Engineer: The site on the copper resistance protein CopZ from Gemmatimonadota mixes acidic side chains, small glycines and exposed backbone. How does an antibody Fv grip a surface with so little hydrophobic bulk?

The target sequence is MERITLKVSGMSCGHCVQAVRKAITAVEGATLEQLAIGSATVAYDPSRTTVGALIEAVGDAGYDAQEVT

The starting Fv is VH: EVQLVESGGGLVQPGGSLRLSCATSGFTLPDMLMSWVRQPPGKALEWLGFIRDEHDGSTTEYSASVKGRFSISRDNSQSILYLQMNTLRAEDSATYYCARARAGSFAMFYWGQGTSVTVSS VL: DIVMTQSPSSLAVSAGEKVTMSCKSSQSLFDSDINQNNLAWYQQKPGQSPKLLIYWASTRRSGVPDRFTGSGSGTDFTLTINGVQAEDLAVYYCKQGYSGLTFGGGTKLELK

Predicted starting complex, target first:
Amino acid sequence: MERITLKVSGMSCGHCVQAVRKAITAVEGATLEQLAIGSATVAYDPSRTTVGALIEAVGDAGYDAQEVT
Amino acid sequence: EVQLVESGGGLVQPGGSLRLSCATSGFTLPDMLMSWVRQPPGKALEWLGFIRDEHDGSTTEYSASVKGRFSISRDNSQSILYLQMNTLRAEDSATYYCARARAGSFAMFYWGQGTSVTVSS
Amino acid sequence: DIVMTQSPSSLAVSAGEKVTMSCKSSQSLFDSDINQNNLAWYQQKPGQSPKLLIYWASTRRSGVPDRFTGSGSGTDFTLTINGVQAEDLAVYYCKQGYSGLTFGGGTKLELK
């Protein structure tokens, strides 16, 4: 299990937070640990998924995500 | 699969009005930032405006070239995005695209195939 | 309004060559809140709709080949195609998303 924080651009409200939560929790091998406006912390199994897949899932919900080191 | 299909283009006289439709599927339209872009024949792309997702208030923004003449709306029950064009001019002749963008970058990840509008006497 | 200027307006190269094209903005596109330049590159092949290649100046969209590289910051941006292929024949547009949205005039890529 690895952990990353994504910076999520374009979130402005609590409903946006729920859309991002749904998108991340749908990714197999990923567990959402923290979520707030502009930020998501995700634990994931690198044998099952990737940071790129997490970014794409958030993108499919309508928001840009980028990895924060 | 995300699909965007524009329709409603055609020939219209100067001063006339036309409403374009963008039928959407594969996503929840009111959850997304949507945009209209046009391209006159042989010329560059021109952004026209966008409508923000419902959670961000469905607010609209327009380019200076169309503000006051064009308006963007959607019918969430039918999953259709609209562009209402009033007071049409010859320079409005173009192919019109709808696009789905991401709210942070406003980068347009999905585009329709376009519909043609010709404004001529 | 932010003006976007692309150069050259067209260029012709042989397959396999490295191509660079310029996009300049009248104002900085750097957004300090997100630490990113809000500049995107689109490809439009003849008879087709535009397709997004690059956003945030240098982030390649998933599925875009590695030969496409975006670089630059502030007001000066470059799209590089390292080893041009026949399918890269297109017009390339930059677009700012910092304040409103503005496309550049495009750069047409042709093969000799």
């Amino acid at each position: 299990m690895e952990r990353i924080t994504l910076k999520v651009s374009g979130m402005s409200c609590g409903h946006c937070v729920q859309a991002v939560r749904k998108a991340i929790t749908a990714v197999e091998g990923a567990t959402l640990e923290q979520l707030a406006i502009g930020s998501a912390t995700v634990a994931y199994d690198p044998s099952r998924t990737t940071v790129g897949a997490l970014i794409e899932a958030v993108g499919d919900a309508g928001y840009d995500a980028q990895e924060v080191t | 699969e995300v699909q965007l299909v524009e329709s409603g283009g055609g020939l219209v006289q100067p001063g006339g009005s036309l409403r374009l439709s963008c039928a959407t599927s594969g996503f929840t339209l009111p959850d997304m930032l949507m945009s209209w872009v046009r391209q006159p024949p042989g010329k560059a792309l021109e952004w026209l405006g966008f409508i923000r997702d419902e959670h961000d208030g469905s607010t609209t923004e327009y380019s200076a070239s169309v503000k006051g003449r064009f308006s963007i709306s959607r019918d969430n029950s039918q999953s259709i995005l609209y562009l209402q064009m009033n007071t049409l001019r010859a320079e409005d002749s173009a192919t019109y695209y709808c696009a789905r963008a991401r709210a942070g970058s406003f980068a347009m990840f999905y585009w329709g195939q376009g519909t043609s509008v010709t404004v001529s006497s | 309004d932010i003006v976007m200027t692309q150069s050259p307006s067209s260029l012709a190269v042989s397959a396999g060559e490295k191509v660079t094209m310029s996009c300049k903005s009248s104002q900085s596109l750097f957004d300090s809140d997100i630490n990113q330049n809000n500049l995107a590159w689109y490809q439009q092949k003849p008879g087709q709709s535009p397709k997004l290649l690059i956003y945030w100046a240098s982030t390649r969209r998933s599925g875009v080949p590695d030969r496409f590289t975006g670089s630059g910051s502030g007001t000066d941006f470059t799209l590089t195609i390292n080893g041009v292929q026949a399918e890269d024949l297109a017009v390339y547009y930059c677009k700012q998303g910092y304040s409103g949205l503005t496309f550049g005039g495009g750069t047409k890529l042709e093969l000799k």

Analyst: We can compare variants with the parent, the best design so far, numbering each chain sequentially rather than by an antibody scheme. Every structure and outcome here is a prediction, and none is a measurement.

Engineer: What about heavy-chain R102L+S105N+F109H with light-chain D33W?

Analyst: In heavy-chain CDR-H3, Arg102 forms salt bridges with target Glu56 and Asp64 and lies against Gly59 and Gly62. Heavy-chain Ser105 hydrogen-bonds to target Asp64, which Phe109 grazes, and light-chain Asp33 makes a backbone hydrogen bond with target Lys7. The variant is predicted to bind far worse. It has no reliable placement, and no single substitution can be blamed.

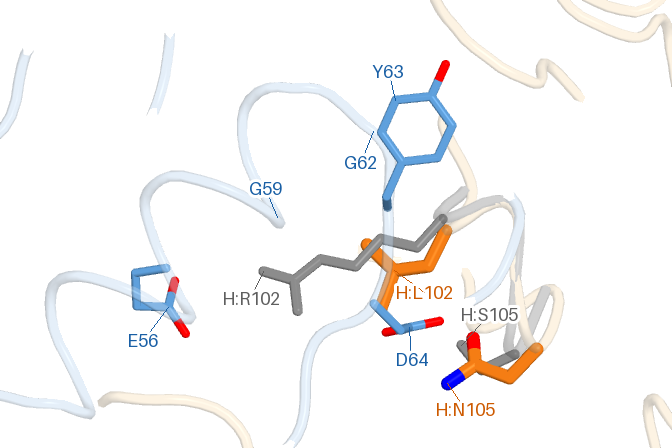
Heavy-chain R102L+S105N laid onto the parent's pose near target Glu56, Gly62 and Asp64, with old side chains gray, new ones orange and target residues blue. These views use one predicted model apiece and draw its polar contacts as dashes; some don't hold up in repeat predictions, and the text doesn't count them.

Engineer: And heavy-chain D56S+R100K+R102L with light-chain S62H?

Analyst: Besides the Arg102 contacts, this involves heavy-chain Asp56, hydrogen-bonded to target Ser12, and heavy-chain Arg100, which brushes target Gly59 and Asp60. Light-chain Ser62 rests against target Glu56. The predicted effect is negative, and the pose is uncertain. Losing arginine beside an acidic patch may contribute, but is not isolated.

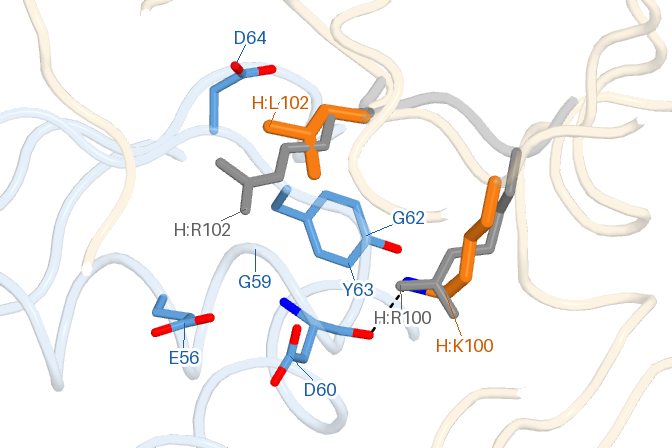
Heavy-chain R102L+R100K with target Glu56, Gly59, Asp60 and Asp64.

Engineer: What does heavy-chain G104L do alone?

Analyst: This CDR-H3 glycine only skims target Ser9, Gly10 and Asp64. The substitution is predicted to be severely damaging. No dependable pose emerges; a branched hydrocarbon may suit these polar surroundings poorly.

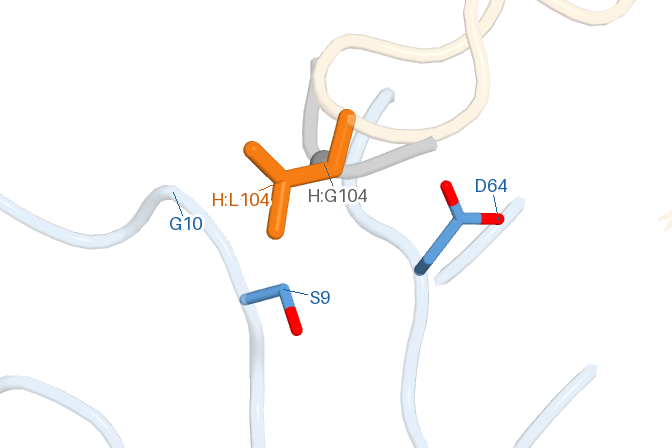
Heavy-chain G104L with target Ser9, Gly10 and Asp64.

Engineer: Suppose glutamine goes there, in heavy-chain H55Y+G104Q?

Analyst: That replaces the same glycine along with CDR-H2 His55, which sits against target Cys13 and His15. The pair is computed to be strongly unfavorable. With the placement unresolved, contacts cannot say whether either residue is at fault by itself.

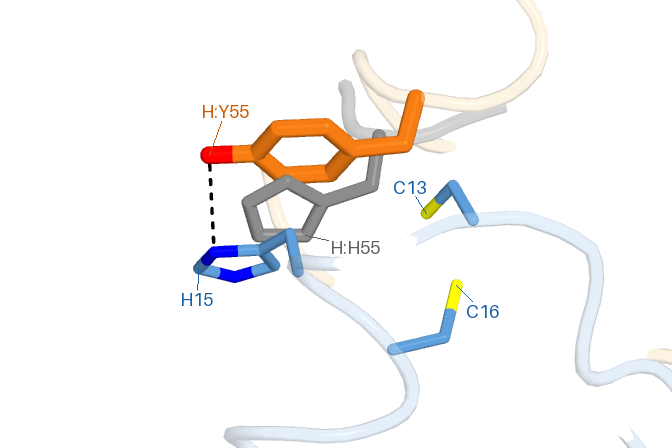
Heavy-chain H55Y with target Cys13, His15 and Cys16.

Engineer: How does heavy-chain S105V+F109V fare?

Analyst: Ser105 bonds to target Asp64 through both backbone and side chain, while Phe109 hardly reaches it. Predicted binding is much worse, with no settled pose. Valine has no hydroxyl to offer the carboxylate, though shrinking Phe109 could also matter.

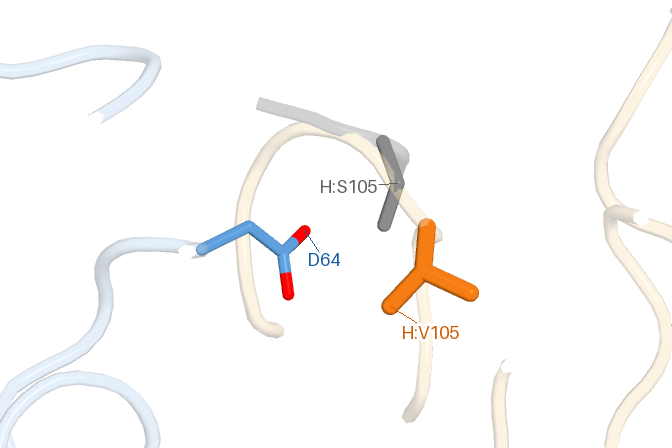
Heavy-chain S105V with target Asp64.

Engineer: What about Y55N in the light-chain framework?

Analyst: That tyrosine has marginal contact with target Asp64. The substitution is predicted to be tolerated, with little net change. The new asparagine hydrogen-bonds to Asp64 and heavy-chain His55 gains a bond to target His15, but heavy-chain Arg102 loses its salt bridge to Asp64. These changes may cancel, and the parent stays.

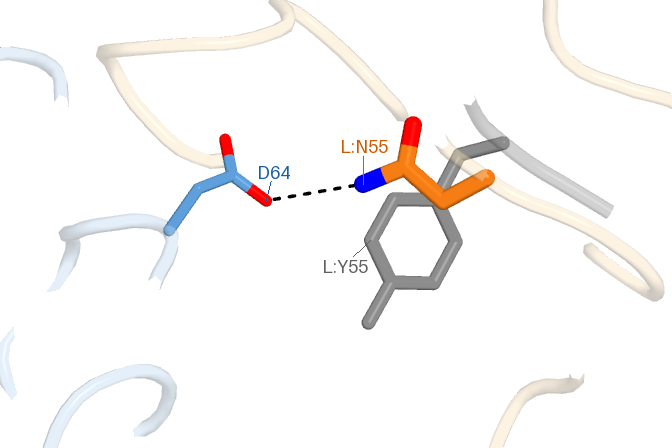
Light-chain Y55N with target Asp64.

Engineer: And heavy-chain S105P?

Analyst: This tests the serine's bonding to target Asp64 in isolation. The predicted effect is strongly negative, and the complex cannot be placed with confidence. Proline lacks both a hydroxyl and a backbone NH, and it constrains the loop, any of which could explain the loss.

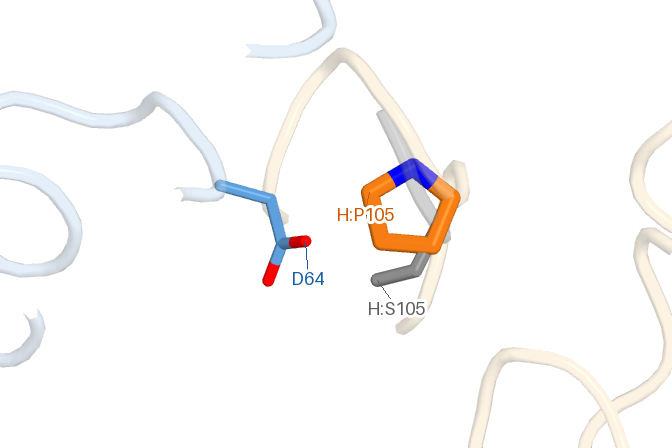
Heavy-chain S105P with target Asp64.

Engineer: What happens with heavy-chain S105N by itself?

Analyst: The same bonds to target Asp64 are at stake. This variant is predicted to bind about as well as the parent, which is retained. Asparagine keeps a side-chain bond to Asp64, though the backbone bond goes. Light-chain Trp56 adds a bond to Asp64 and contact with target Gln66. Meanwhile heavy-chain Arg102 loses target Glu56 and Gly62, and heavy-chain His55 loses Cys13. A small hydrogen-bond donor seems sufficient, so S105N alone does not account for the first variant's result.

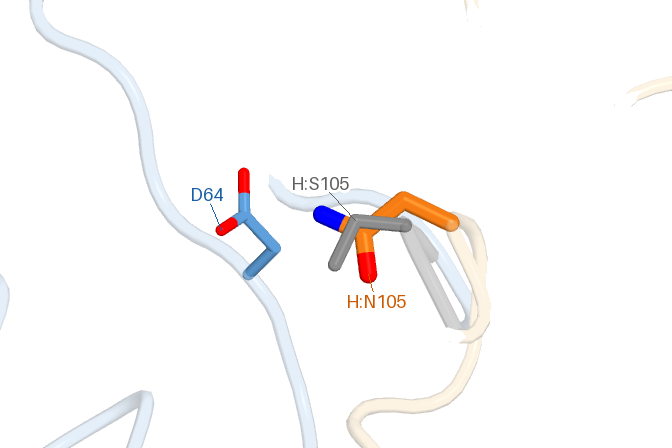
Heavy-chain S105N with target Asp64.

Engineer: How about heavy-chain H55K+S105L?

Analyst: His55 adjoins target Cys13 and His15, and Ser105 bonds to target Asp64. Together the substitutions are computed to be highly unfavorable, leaving no trustworthy pose. Leucine fits the pattern of nonpolar residues faring badly at 105, but the lysine's share is unknown.

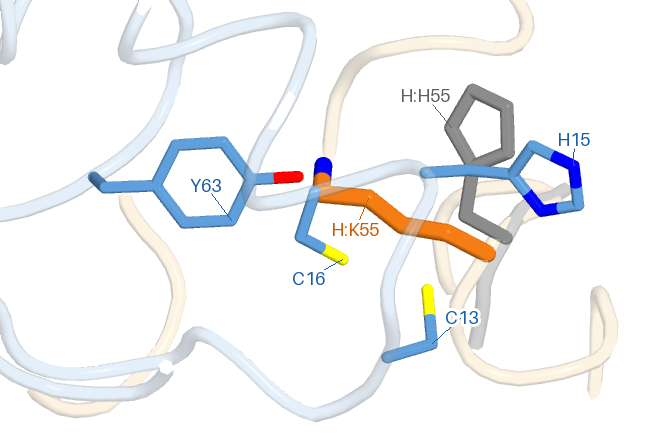
Heavy-chain H55K laid onto the parent's pose near target Cys13, His15, Cys16 and Tyr63.

Engineer: What does light-chain W56K change?

Analyst: This CDR-L2 tryptophan leans on target Asp64. The predicted effect is neutral, so the parent stands. Lysine only grazes target Ala65 and Gln66, forming no salt bridge. Light-chain Asp33 shifts its backbone bond from target Lys7 to Ser9, Ile34 loses contact with Lys7, and Gln36 loses its bond to Gln66. This edge of the interface appears adaptable.

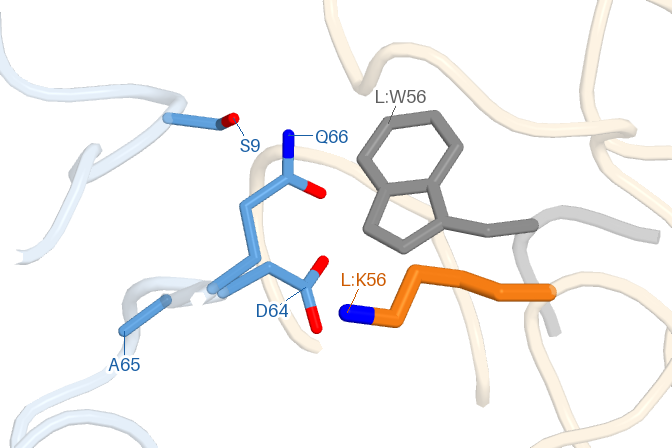
Light-chain W56K with target Ser9, Asp64, Ala65 and Gln66.

Engineer: And heavy-chain R100N?

Analyst: Arg100 touches target Gly59 and Asp60 only lightly. Replacing it is predicted to be very damaging, and the pose becomes unreliable. Such faint contacts do not explain that; the arginine may support CDR-H3 or supply useful charge near the acidic helix.

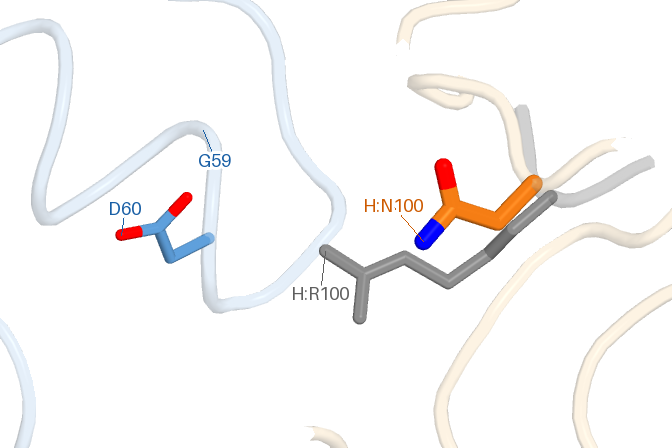
Heavy-chain R100N with target Gly59 and Asp60.

Engineer: What about heavy-chain D53N+H55Y+G104Q+F106L?

Analyst: Asp53 in CDR-H2 brushes target Tyr63, and Phe106 in CDR-H3 has no persistent contact. His55 meets target Cys13 and His15, while Gly104 skims Ser9, Gly10 and Asp64. The variant is predicted to bind better and becomes the parent.

Heavy-chain Tyr55 and Asn53 keep their predecessors' contacts. Gln104 now lies against target Ser9 and Asp64, with a backbone bond to Asp64, and heavy-chain Met32 reaches target Gly62. Heavy-chain Arg102 loses its salt bridges, so they seem dispensable, and light-chain Ser62 loosens from target Glu56. Since H55Y+G104Q alone is strongly unfavorable, D53N, F106L or both apparently change how that pair is accommodated.

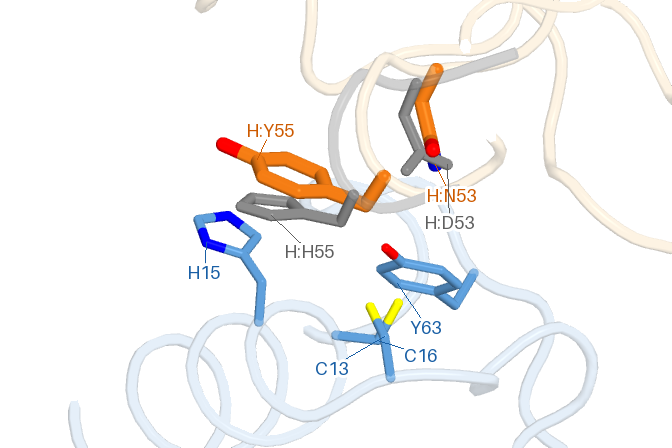
Heavy-chain H55Y+D53N with target Cys13, His15, Cys16 and Tyr63.

Engineer: From that parent, what does heavy-chain P30G with light-chain D33G do?

Analyst: Pro30 in CDR-H1 has no lasting target contact, and Asp33 in CDR-L1 bonds to target Lys7 through its backbone. The combination is predicted to be advantageous and is carried forward. Light-chain Gly33 keeps that bond, while heavy-chain Gly30 stays out of contact. The contacts leave the gain unexplained, though glycine might relieve loop strain.

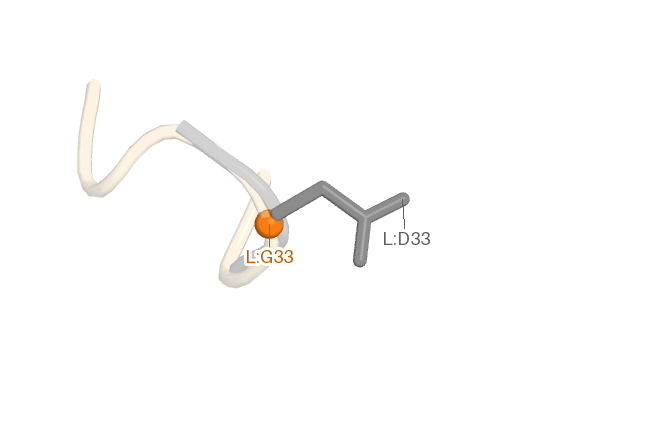
Light-chain D33G, with no target residue close enough to be drawn.

Engineer: And heavy-chain Y55H+D56L+R102T+A103E?

Analyst: Tyr55 contacts target Cys13 and His15, Asp56 bonds to Ser12, and Arg102 covers Gly59, Gly62 and Asp64. Ala103 nestles against target Gly10 and bonds backbone to backbone with Gly62. The predicted effect is sharply negative, with no credible pose. Putting glutamate in a close-fitting spot near target Asp64 is one plausible cause among several.

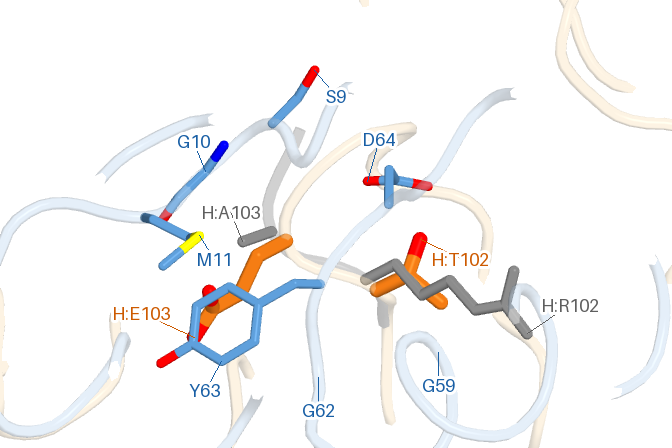
Heavy-chain R102T+A103E laid onto the parent's pose near target Gly10, Gly59, Gly62 and Asp64.

Engineer: What of heavy-chain Y55R with light-chain S62D?

Analyst: The tyrosine rests on target Cys13 and His15, and the serine now just brushes target Glu56. This variant is predicted to bind much worse. Yet heavy-chain Arg55 contacts target His15, Cys16 and Tyr63, and hydrogen-bonds to Tyr63 and the Ala61 backbone. Heavy-chain Ala103 loses target Gly10, and light-chain Asp62 sits near the like-charged Glu56. Either might outweigh the new bonds, as might the cost of confining a charged arginine.

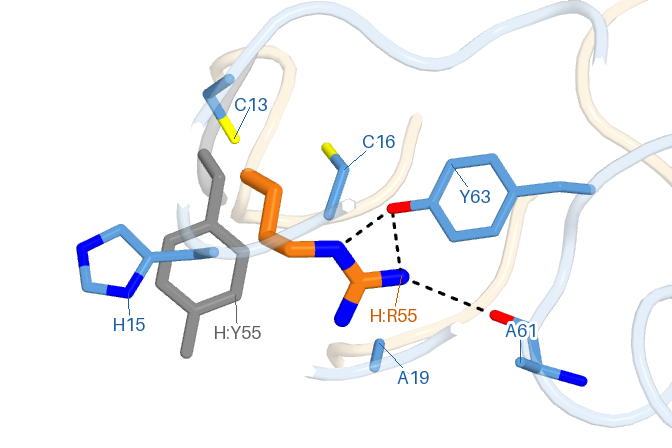
Heavy-chain Y55R with target Cys13, His15, Cys16, Ala61 and Tyr63.

Engineer: How does light-chain G97S fare?

Analyst: Gly97 in CDR-L3 makes no sustained target contact. The substitution is computed to be strongly favorable and is kept. Serine makes none either, but heavy-chain Ala103 regains target Tyr63, and light-chain Trp56 spreads onto target Ala65 and Gln66 as light-chain Gln36 eases away from Gln66. The effect is probably indirect, perhaps through steadier neighboring loops.

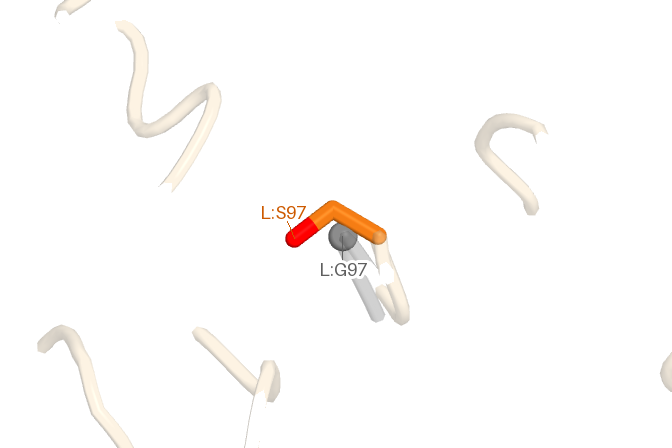
Light-chain G97S, with no target residue close enough to be drawn.

Engineer: Which design comes out best overall?

Analyst: That one, combining heavy-chain P30G+D53N+H55Y+G104Q+F106L with light-chain D33G+G97S. It is predicted to bind far better than the start, with a confidently modelled interface.

Its sequence is VH: EVQLVESGGGLVQPGGSLRLSCATSGFTLGDMLMSWVRQPPGKALEWLGFIRNEYDGSTTEYSASVKGRFSISRDNSQSILYLQMNTLRAEDSATYYCARARAQSLAMFYWGQGTSVTVSS VL: DIVMTQSPSSLAVSAGEKVTMSCKSSQSLFDSGINQNNLAWYQQKPGQSPKLLIYWASTRRSGVPDRFTGSGSGTDFTLTINGVQAEDLAVYYCKQSYSGLTFGGGTKLELK

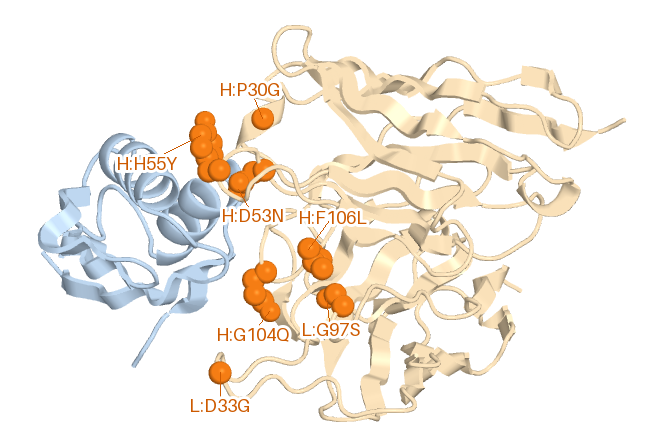
The whole final complex, with the target pale blue, the binder pale orange and side chains that differ from the start as orange spheres.

Engineer: So what does this target want from a binder?

Analyst: The predictions favor a CDR-H3 that hydrogen-bonds along target Gly62 to Asp64. On the heavy chain, that means small Ala103, a small polar donor such as serine or asparagine at 105, and arginines retained at 100 and 102, although 102 is never changed alone. Heavy-chain Gln104 and Tyr55 are favored in the company of Asn53 and Leu106. In the best design, heavy-chain Asn53, Tyr55 and Asp56 bond to target Tyr63, His15 and Ser12 respectively, while Met32 covers Ala61 and Gly62.

On the light chain, the predictions favor backbone bonds from Gly33 and Ile34 to target Lys7 and Gln66, with Ser97 away from the contact surface. Light-chain Trp56 covers target Asp64 to Gln66, though lysine is tolerated in the starting design.

They argue against leucine at heavy-chain 104, asparagine at 100, and proline or other nonpolar residues at 105. Less certainly, they disfavor lysine or arginine at heavy-chain 55 and new acidic side chains near the target's carboxylates.